Our starting design is an 86-residue minibinder that lays its second and third helices across several strands and the C-terminal tail of its target, the [SSU ribosomal protein S18P]-alanine acetyltransferase of Umboniibacter.

The target: MDSSALEGYKFTVLHESHFEAVKGLEQGSHSHPWSNANILSALCSTRTQVLGFLDPQSELAAYAVFDSVLDEITLQNIAVDLGHRRKGLAYKLIESAWSIFPNTTTQFLEVRESNTSAISLYEKLGFVEVGVRNNYYPCDRKGREDAIIMALTRLDD

The starting binder: NFVEILKRLLKRSGFSDDQIERIIKRLLKILEKLVRFQMRQQLEEEEKSEDKEESEDEKAEELEKIVESQKEVVIKQLEKWLKRRQ

A model of the two together, with the target as the first chain:
């Protein structure tokens, strides 16, 4: 695992024992947080991996949930604690997924069209828009919002 | 043609013939995945409509349109990947 770039943060794979930490960060980060059952399923499932960064006090600073099928992974959820943002944690979580899933050739994700900061991050990582799902996400304010579908391809060994 | 465009981009970037062959195979697999993903999305949309029926000719035209659009996506992915290696 590449350990460069993030001074003082420790990359780790999260397990069921991290449930309370993931729950807390999820509730603080998303307007439509995952249920407890979905969080536990992600932490316990053989087809998912939950990747995280711990801060210097060993508190959870960020995590990402990946579902793996054959040579594809899907980023299903990602959160960075408010106090740890703008340090490249989300970038490094997604980049590290290649090492965790060495047979993977493609990453997929879905993102709200209004989430311009996340889309910018994904474009910086090399993701390209591949489709749109109209009115996919519920919107707190009014109506529904499109999902942008993006893919990132590994072209070298 | 599409494969020749990919080969030319890779050749200009200095890849060996063996590397080009491997990268092309991966790019074609990615095209297949993207097309399959789009077809899945379209099927879900049709199921919600339920009163929509398409002829075999219309289905073939729609598939061809999807394939051509995803070829452009694959070219963009390759170009973006090549720029990051500079």
């Amino acid at each position: 695992m590449d350990s460069s770039a993030l001074e003082g943060y420790k990359f780790t794979v999260l397990h069921e024992s991290h449930f309370e930490a993931v729950k807390g960060l999820e509730q603080g980060s998303h307007s439509h947080p995952w249920s407890n059952a979905n969080i536990l399923s992600a932490l316990c499932s053989t087809r998912t991996q939950v990747l995280g960064f711990l801060d210097p006090q060993s508190e959870l600073a960020a995590y990402a949930v990946f579902d793996s099928v054959l040579d594809e992974i899907t980023l299903q959820n990602i959160a960075v604690d408010l106090g740890h943002r703008r340090k490249g944690l989300a970038y490094k979580l997604i980049e590290s997924a290649w090492s965790i899933f060495p047979n993977t050739t493609t990453q997929f994700l879905e993102v709200r069209e209004s989430n311009t900061s996340a889309i910018s991050l994904y474009e910086k990582l090399g993701f390209v828009e591949v489709g749109v799902r109209n009115n996919y996400y519920p919107c707190d304010r009014k109506g529904r919002e499109d999902a942008i579908i993006m893919a990132l391809t590994r072209l070298d060994d | 043609n599409f494969v020749e465009i990919l080969k030319r981009l890779l050749k200009r970037s200095g890849f060996s013939d063996d590397q080009i062959e491997r990268i092309i195979k991966r790019l074609l697999k990615i095209l297949e995945k993207l097309v399959r993903f789009q077809m899945r999305q379209q099927l879900e949309e049709e199921e919600k409509s339920e009163d929509k029926e398409e002829s075999e000719d219309e289905k073939a035209e729609e598939l061809e349109k999807i394939v051509e659009s995803q070829k452009e996506v694959v070219i963009k992915q390759l170009e973006k990947w090549l720029k990051r290696r500079q």

Every structure here is predicted, and every effect on binding is computed from the modelled interface rather than measured.

In the middle, binder Ile30, Leu34 and Phe37 rest on a largely nonpolar patch made of target Phe108, Val130, Ile149 and Thr153. At the target's tail, binder Leu27 and Trp81 meet Leu155, while three binder arginines pair with Asp156 and Asp157. We compare each variant with the incumbent, the best design so far, and carry its edits forward only if it comes out ahead.

We begin with glutamine in place of Leu34, proline in place of Arg36 and phenylalanine in place of Arg85. The leucine touches target Phe108 and Val130, binder Arg36 has no regular partner, and Arg85 pairs with target Asp156. The combination is computed to be unfavorable, and the binder can no longer be placed reliably. Proline may disrupt the second helix, though any of the edits could contribute.

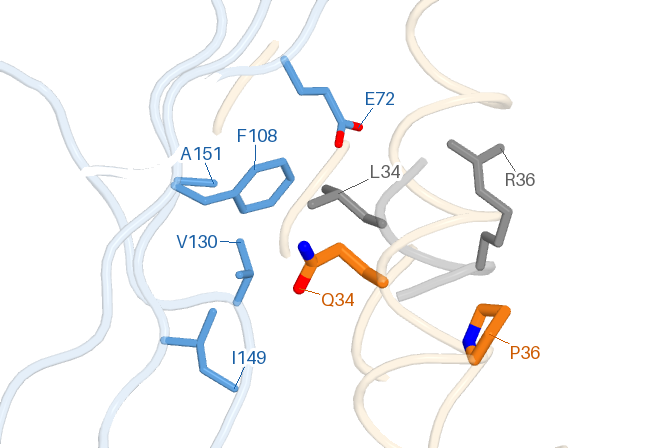
Glutamine in place of Leu34 and proline in place of Arg36, with old side chains gray, new ones orange, and target residues including Phe108 and Val130 blue. In every panel, a dashed line is a polar contact in that particular model; only those that persist from model to model count as bonds in the text.

Next comes phenylalanine in place of Lys80, a third-helix residue that lies against target Gly126 and Val128 and hydrogen-bonds to the backbone of Phe127. The computed effect is neutral. The ring touches only target Gly126, and several binder contacts with target Asp156 disappear. The contacts do not explain why these losses cost so little.

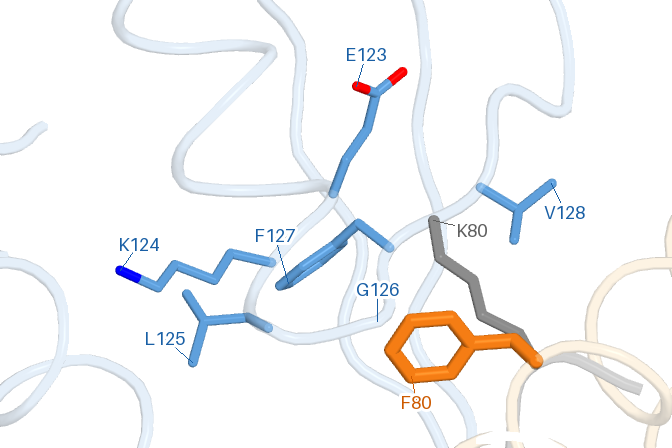
Phenylalanine in place of Lys80, beside target Gly126, Phe127 and Val128.

On the second helix, consider leucine in place of Phe37, whose ring rests on target Ile149. This edit is computed to be favorable, and the variant becomes the incumbent. Leucine only grazes target Phe108, Val130 and Ile149, and binder Gln41 loses its hydrogen bond to target Arg133. A smaller side chain may fit more easily, but the contacts show no clear gain.

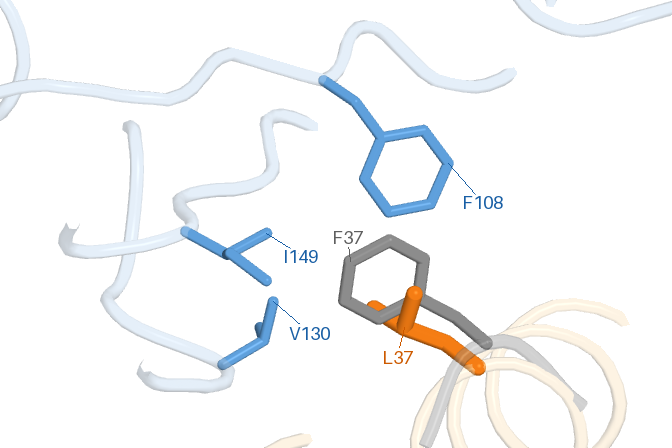
Leucine in place of Phe37, with target Phe108, Val130 and Ile149.

Now we have isoleucine in place of Leu27, which leans on Leu155 in the target's tail. The result is computed to be unfavorable, with no dependable model of the complex. Since the two side chains are isomers, shape may matter here, or perhaps isoleucine's weaker preference for helices.

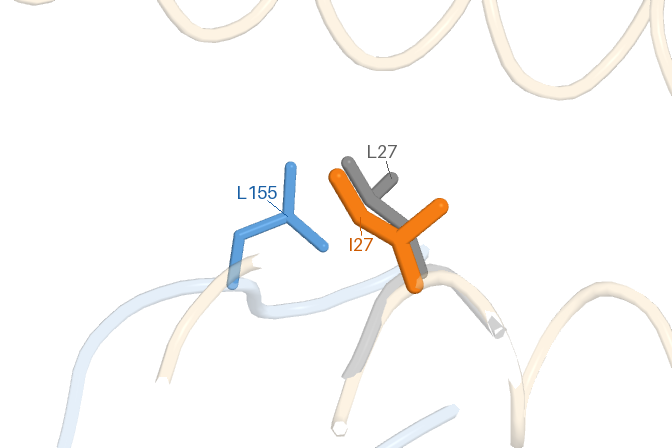
Isoleucine in place of Leu27, near target Leu155.

At the end of the third helix, take glutamate in place of Arg85, the salt-bridge partner of target Asp156. The edit is computed to be unfavorable, and the binder's position becomes uncertain. An attraction between opposite charges has probably turned into repulsion.

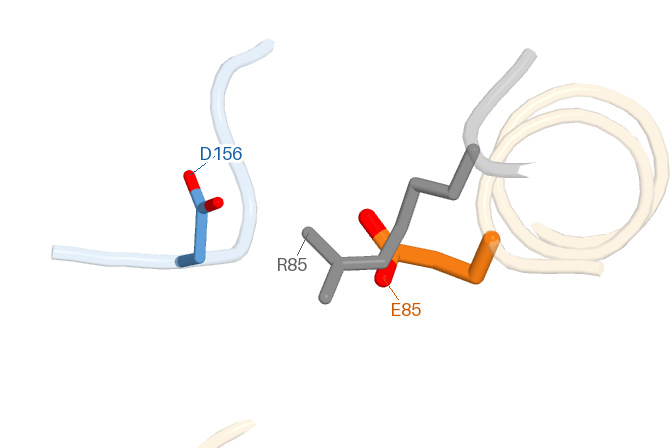
Glutamate in place of Arg85, near target Asp156.

What about methionine in place of Gln38, which hydrogen-bonds to the backbone of target Val130? It is computed to be neutral, so glutamine stays. Methionine lies against target Val130 and Gly131, and binder Lys33 picks up a hydrogen bond to target Thr105. These gains may roughly repay the lost bond.

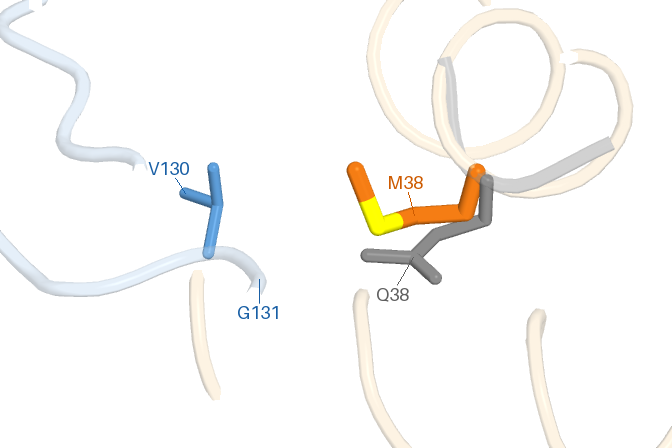
Methionine in place of Gln38, with target Val130 and Gly131.

The next variant has asparagine in place of Lys80. In the incumbent, this lysine touches target Glu123 and Gly126 and bonds to the backbone of Phe127. The computed outcome is essentially unchanged. Asparagine merely brushes target Gly126, Phe127 and Val128, which suggests that the lysine's contacts contribute little overall.

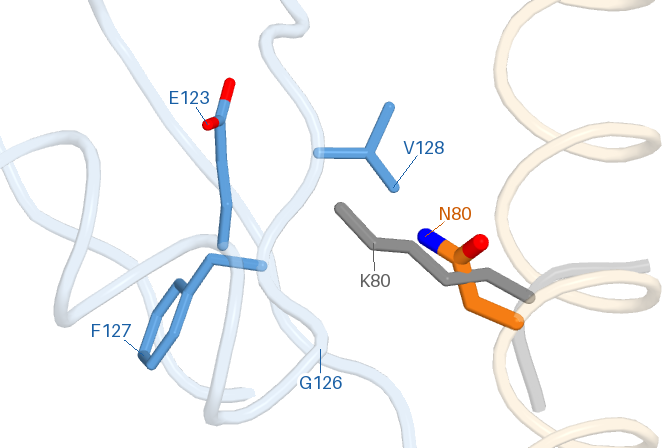
Asparagine in place of Lys80, beside target Glu123, Gly126, Phe127 and Val128.

One turn along, we have methionine in place of Arg84. The arginine pairs with target Glu95, bonds to the backbones of Lys124 and Leu125, and rests against that leucine. Methionine is computed to be favorable and joins Leu37 in the incumbent. It settles on target Leu125 and Gly126. Exposed polar bonds compete with water, so nonpolar contact at the end of this target helix may be worth more.

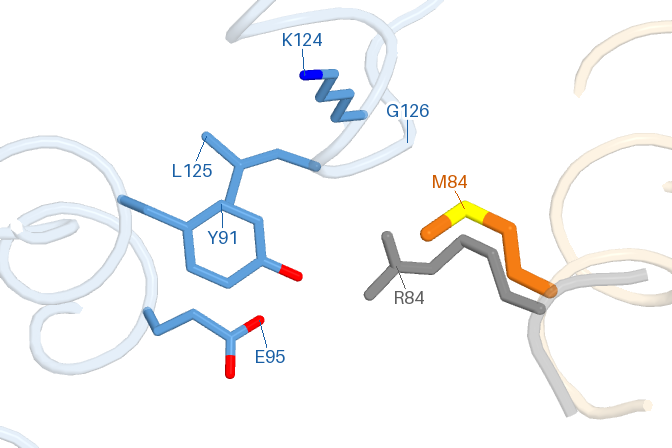
Methionine in place of Arg84, with target Glu95, Lys124, Leu125 and Gly126.

Back on the second helix, the edit is alanine in place of Arg26. At the target's tail, this arginine lies along Leu155, bonds to the backbone of Asp156 and pairs with Asp157. The variant is computed to be strongly unfavorable and yields no trustworthy placement. Alanine has neither reach nor charge, so it probably lets go of the tail.

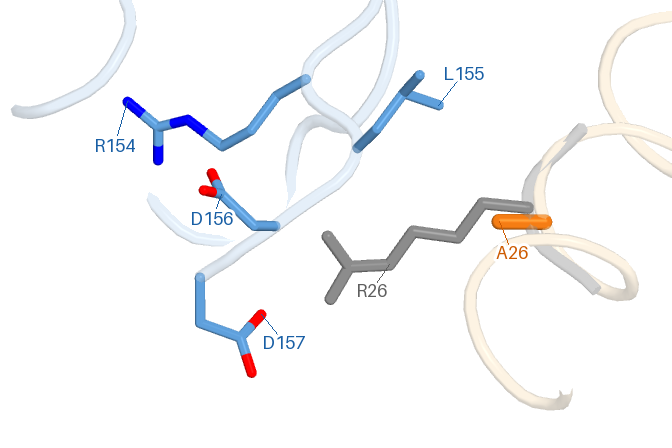
Alanine in place of Arg26, with the variant laid onto the earlier design's pose beside target Leu155, Asp156 and Asp157.

Then comes tyrosine in place of Lys33, which forms salt bridges with target Asp71 and Glu72. This one is computed to be unfavorable. The ring contacts target Glu72 and Phe108, but that apparently cannot replace a positive charge beside two acids.

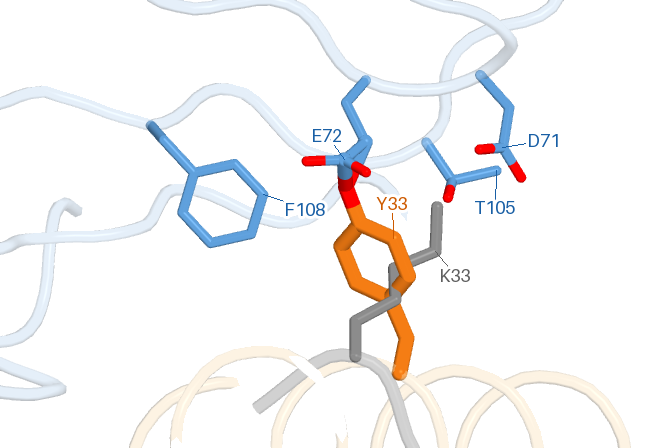
Tyrosine in place of Lys33, with target Asp71, Glu72 and Phe108.

We return to the contact with target Leu155, now with glutamine in place of Leu27. The effect is computed to be strongly unfavorable, and no convincing arrangement emerges. A polar amide is likely a poor partner for the target's leucine. Together with the isoleucine result, this suggests that both nonpolar character and shape count.

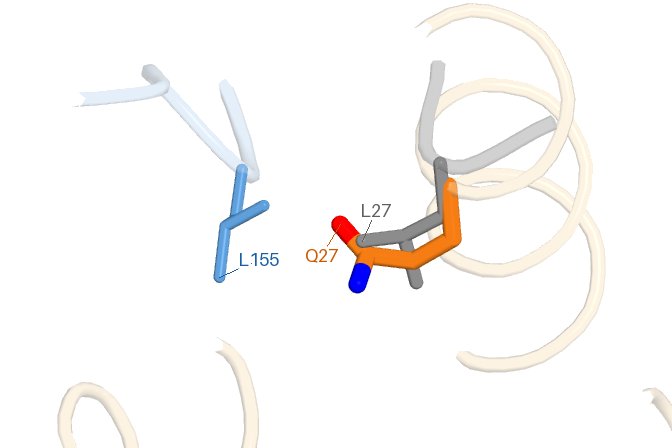
Glutamine in place of Leu27, near target Leu155.

Another variant combines phenylalanine in place of Leu37, glutamine in place of Glu44 and glutamate in place of Met84. On the target, the leucine now touches Ile149, the old glutamate pairs with Arg133, and the methionine covers Leu125 and Gly126. Together the edits are computed to be strongly unfavorable, leaving the binding geometry unresolved. They remove two earlier gains and a charge pair, and we cannot apportion the cost.

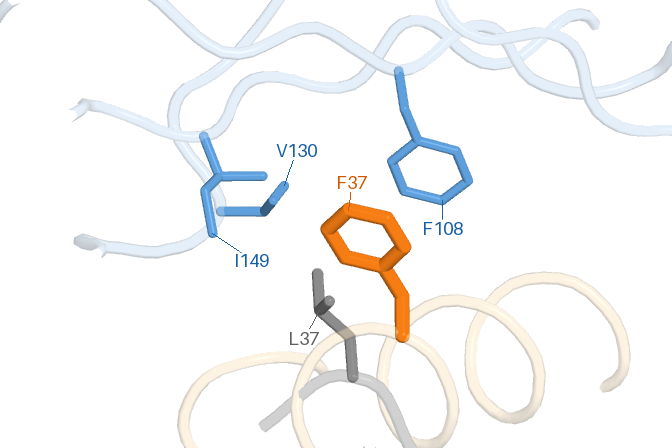
Phenylalanine in place of Leu37, with target Phe108, Val130 and Ile149.

Now take asparagine in place of Lys33, the partner of target Asp71 and Glu72. It is computed to be strongly unfavorable. Asparagine touches and hydrogen-bonds to target Glu72, but both salt bridges go. Binder Lys29 also loses target Asp71, and binder Met84 loses target Leu125. As with tyrosine, the missing charge is the likely problem.

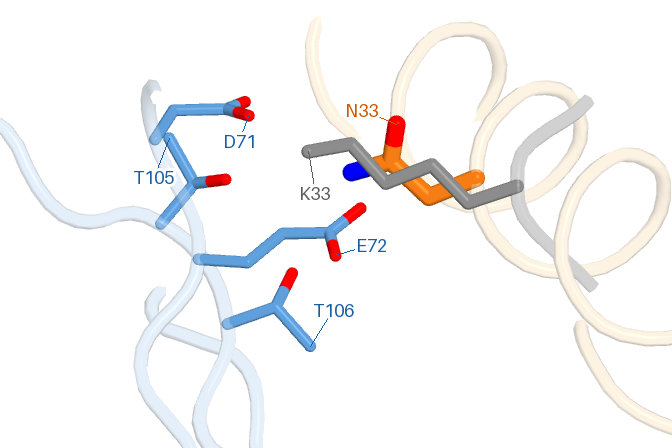
Asparagine in place of Lys33, beside target Asp71 and Glu72.

In the middle of the interface, we have phenylalanine in place of Ile30, which rests on target Thr153. This edit is computed to be strongly favorable and enters the incumbent. The ring spans target Thr106, Ala151 and Thr153. Binder Lys33 also reaches target Thr106, and binder Gln77 gains bonds to the backbones of target Gly126 and Thr153, although binder Lys80 leaves target Val128. The small side chains on these strands seem to leave room that a ring fills better than isoleucine.

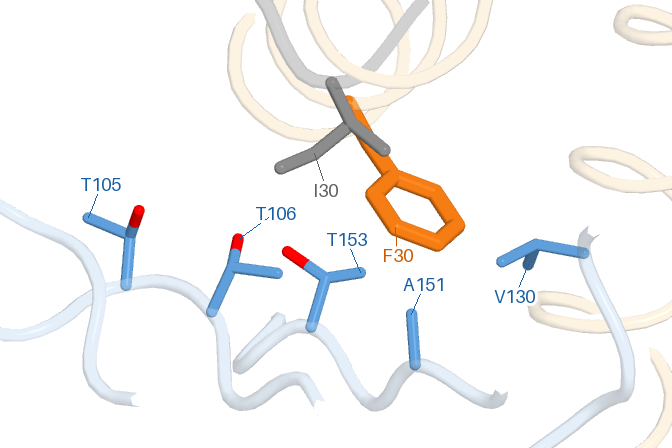
Phenylalanine in place of Ile30, with target Thr106, Ala151 and Thr153.

Next we see leucine in place of Lys33, asparagine in place of Leu34 and lysine in place of Arg85. On the target, the first of the old residues engages Asp71, Glu72 and Thr106, the second Val130, and the third Asp156. The set is computed to be strongly unfavorable. Binder Leu33 still touches target Glu72 and Asn34 touches target Val130, but Lys85 finds no lasting partner. New contacts appear, including a salt bridge from binder Arg36 to target Glu72. The lost charge pairs and a polar group on the nonpolar patch plausibly outweigh them, though no edit is isolated.

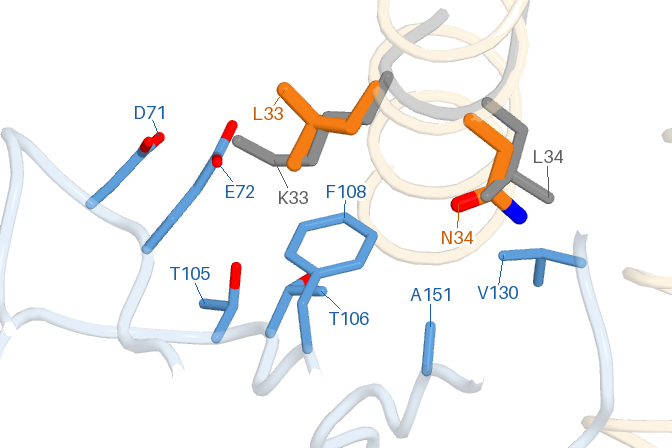
Leucine in place of Lys33 and asparagine in place of Leu34, with target Asp71, Glu72, Phe108 and Val130.

Consider now lysine in place of Arg26, tyrosine in place of Phe30 and valine in place of Gln41. The arginine holds the target's tail, the ring covers target Thr106, Ala151 and Thr153, and the glutamine bonds to the backbone of target Val132. The variant is computed to be favorable, and all three edits carry forward. Lysine and tyrosine keep their predecessors' contacts, while valine lies against target Arg133. Binder Leu34 and Leu37 gain target Phe108, and binder Arg22 pairs with target Asp157, while binder Ile23 and Leu37 ease away from target Leu155 and Ile149, respectively. The helix may be better seated, but the credit belongs to the group.

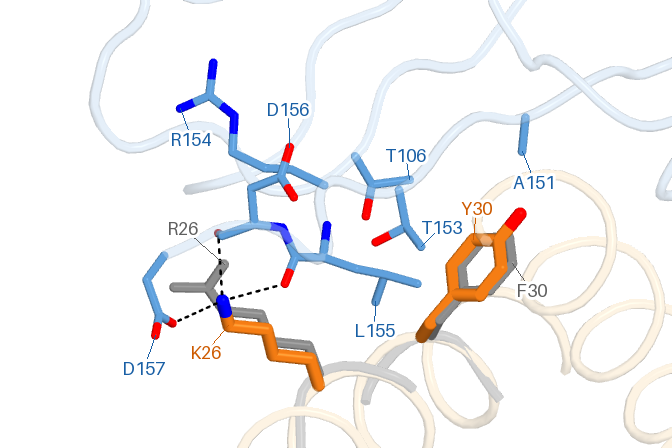
Lysine in place of Arg26 and tyrosine in place of Phe30, with target Thr106, Thr153, Leu155 and Asp157.

We turn to valine in place of Ile23, methionine in place of Gln38 and histidine in place of Gln77. Binder Ile23 skims target Leu155, and Gln38 skims target Val130, Gly131 and Ile149. Binder Gln77 bonds to the backbones of target Gly126 and Thr153 while touching Val128, Leu152 and Thr153. The outcome is computed to be strongly unfavorable. Valine has no stable contact, methionine grazes target Val130, and histidine keeps only target Val128. Binder Tyr30 loses target Thr106, and binder Lys33 trades target Glu72 for Thr105. Losing the backbone bonds is a plausible cause, although the histidine is never tested alone.

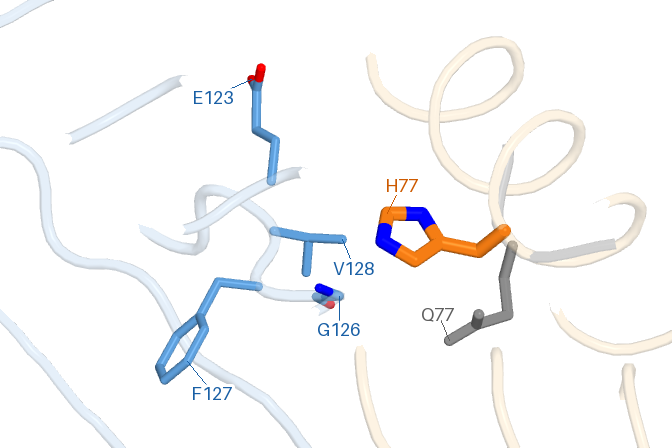
Histidine in place of Gln77, with the old binder laid onto the new pose beside target Gly126, Phe127 and Val128.

The best design overall therefore carries Lys26, Tyr30, Leu37, Val41 and Met84. It is computed to be far more favorable than the start, and its interface is predicted with confidence.

Its sequence: NFVEILKRLLKRSGFSDDQIERIIKKLLKYLEKLVRLQMRVQLEEEEKSEDKEESEDEKAEELEKIVESQKEVVIKQLEKWLKMRQ

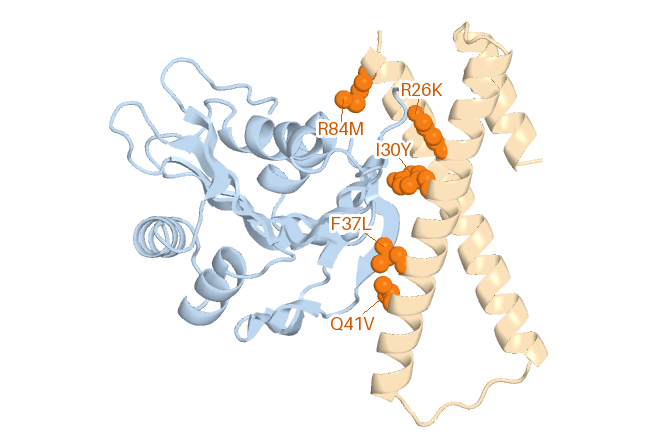
The whole final complex, with the target pale blue, the binder pale orange and side chains that differ from the start as orange spheres.

So what does this target want? On its strands, the predictions favor an aromatic ring at binder position 30, the largest gain from a single edit, and leucine over phenylalanine at 37. Binder Leu34 and the backbone-bonding Gln77 look worth keeping, though that evidence comes only from combined edits. At the rim, methionine is favored over arginine at binder position 84, while 80 tolerates quite different side chains and 38 accepts methionine as a lone edit.

Around that center, the predictions favor long, positive side chains facing the target's acids: lysine at binder position 33 for target Asp71 and Glu72, lysine or arginine at 26 for target Asp157, and arginine at 85 for target Asp156. They also favor leucine at binder position 27, against target Leu155. They argue against making that leucine polar or branching it near the backbone, cutting position 26 short, removing the charge at 33, or reversing it at 85.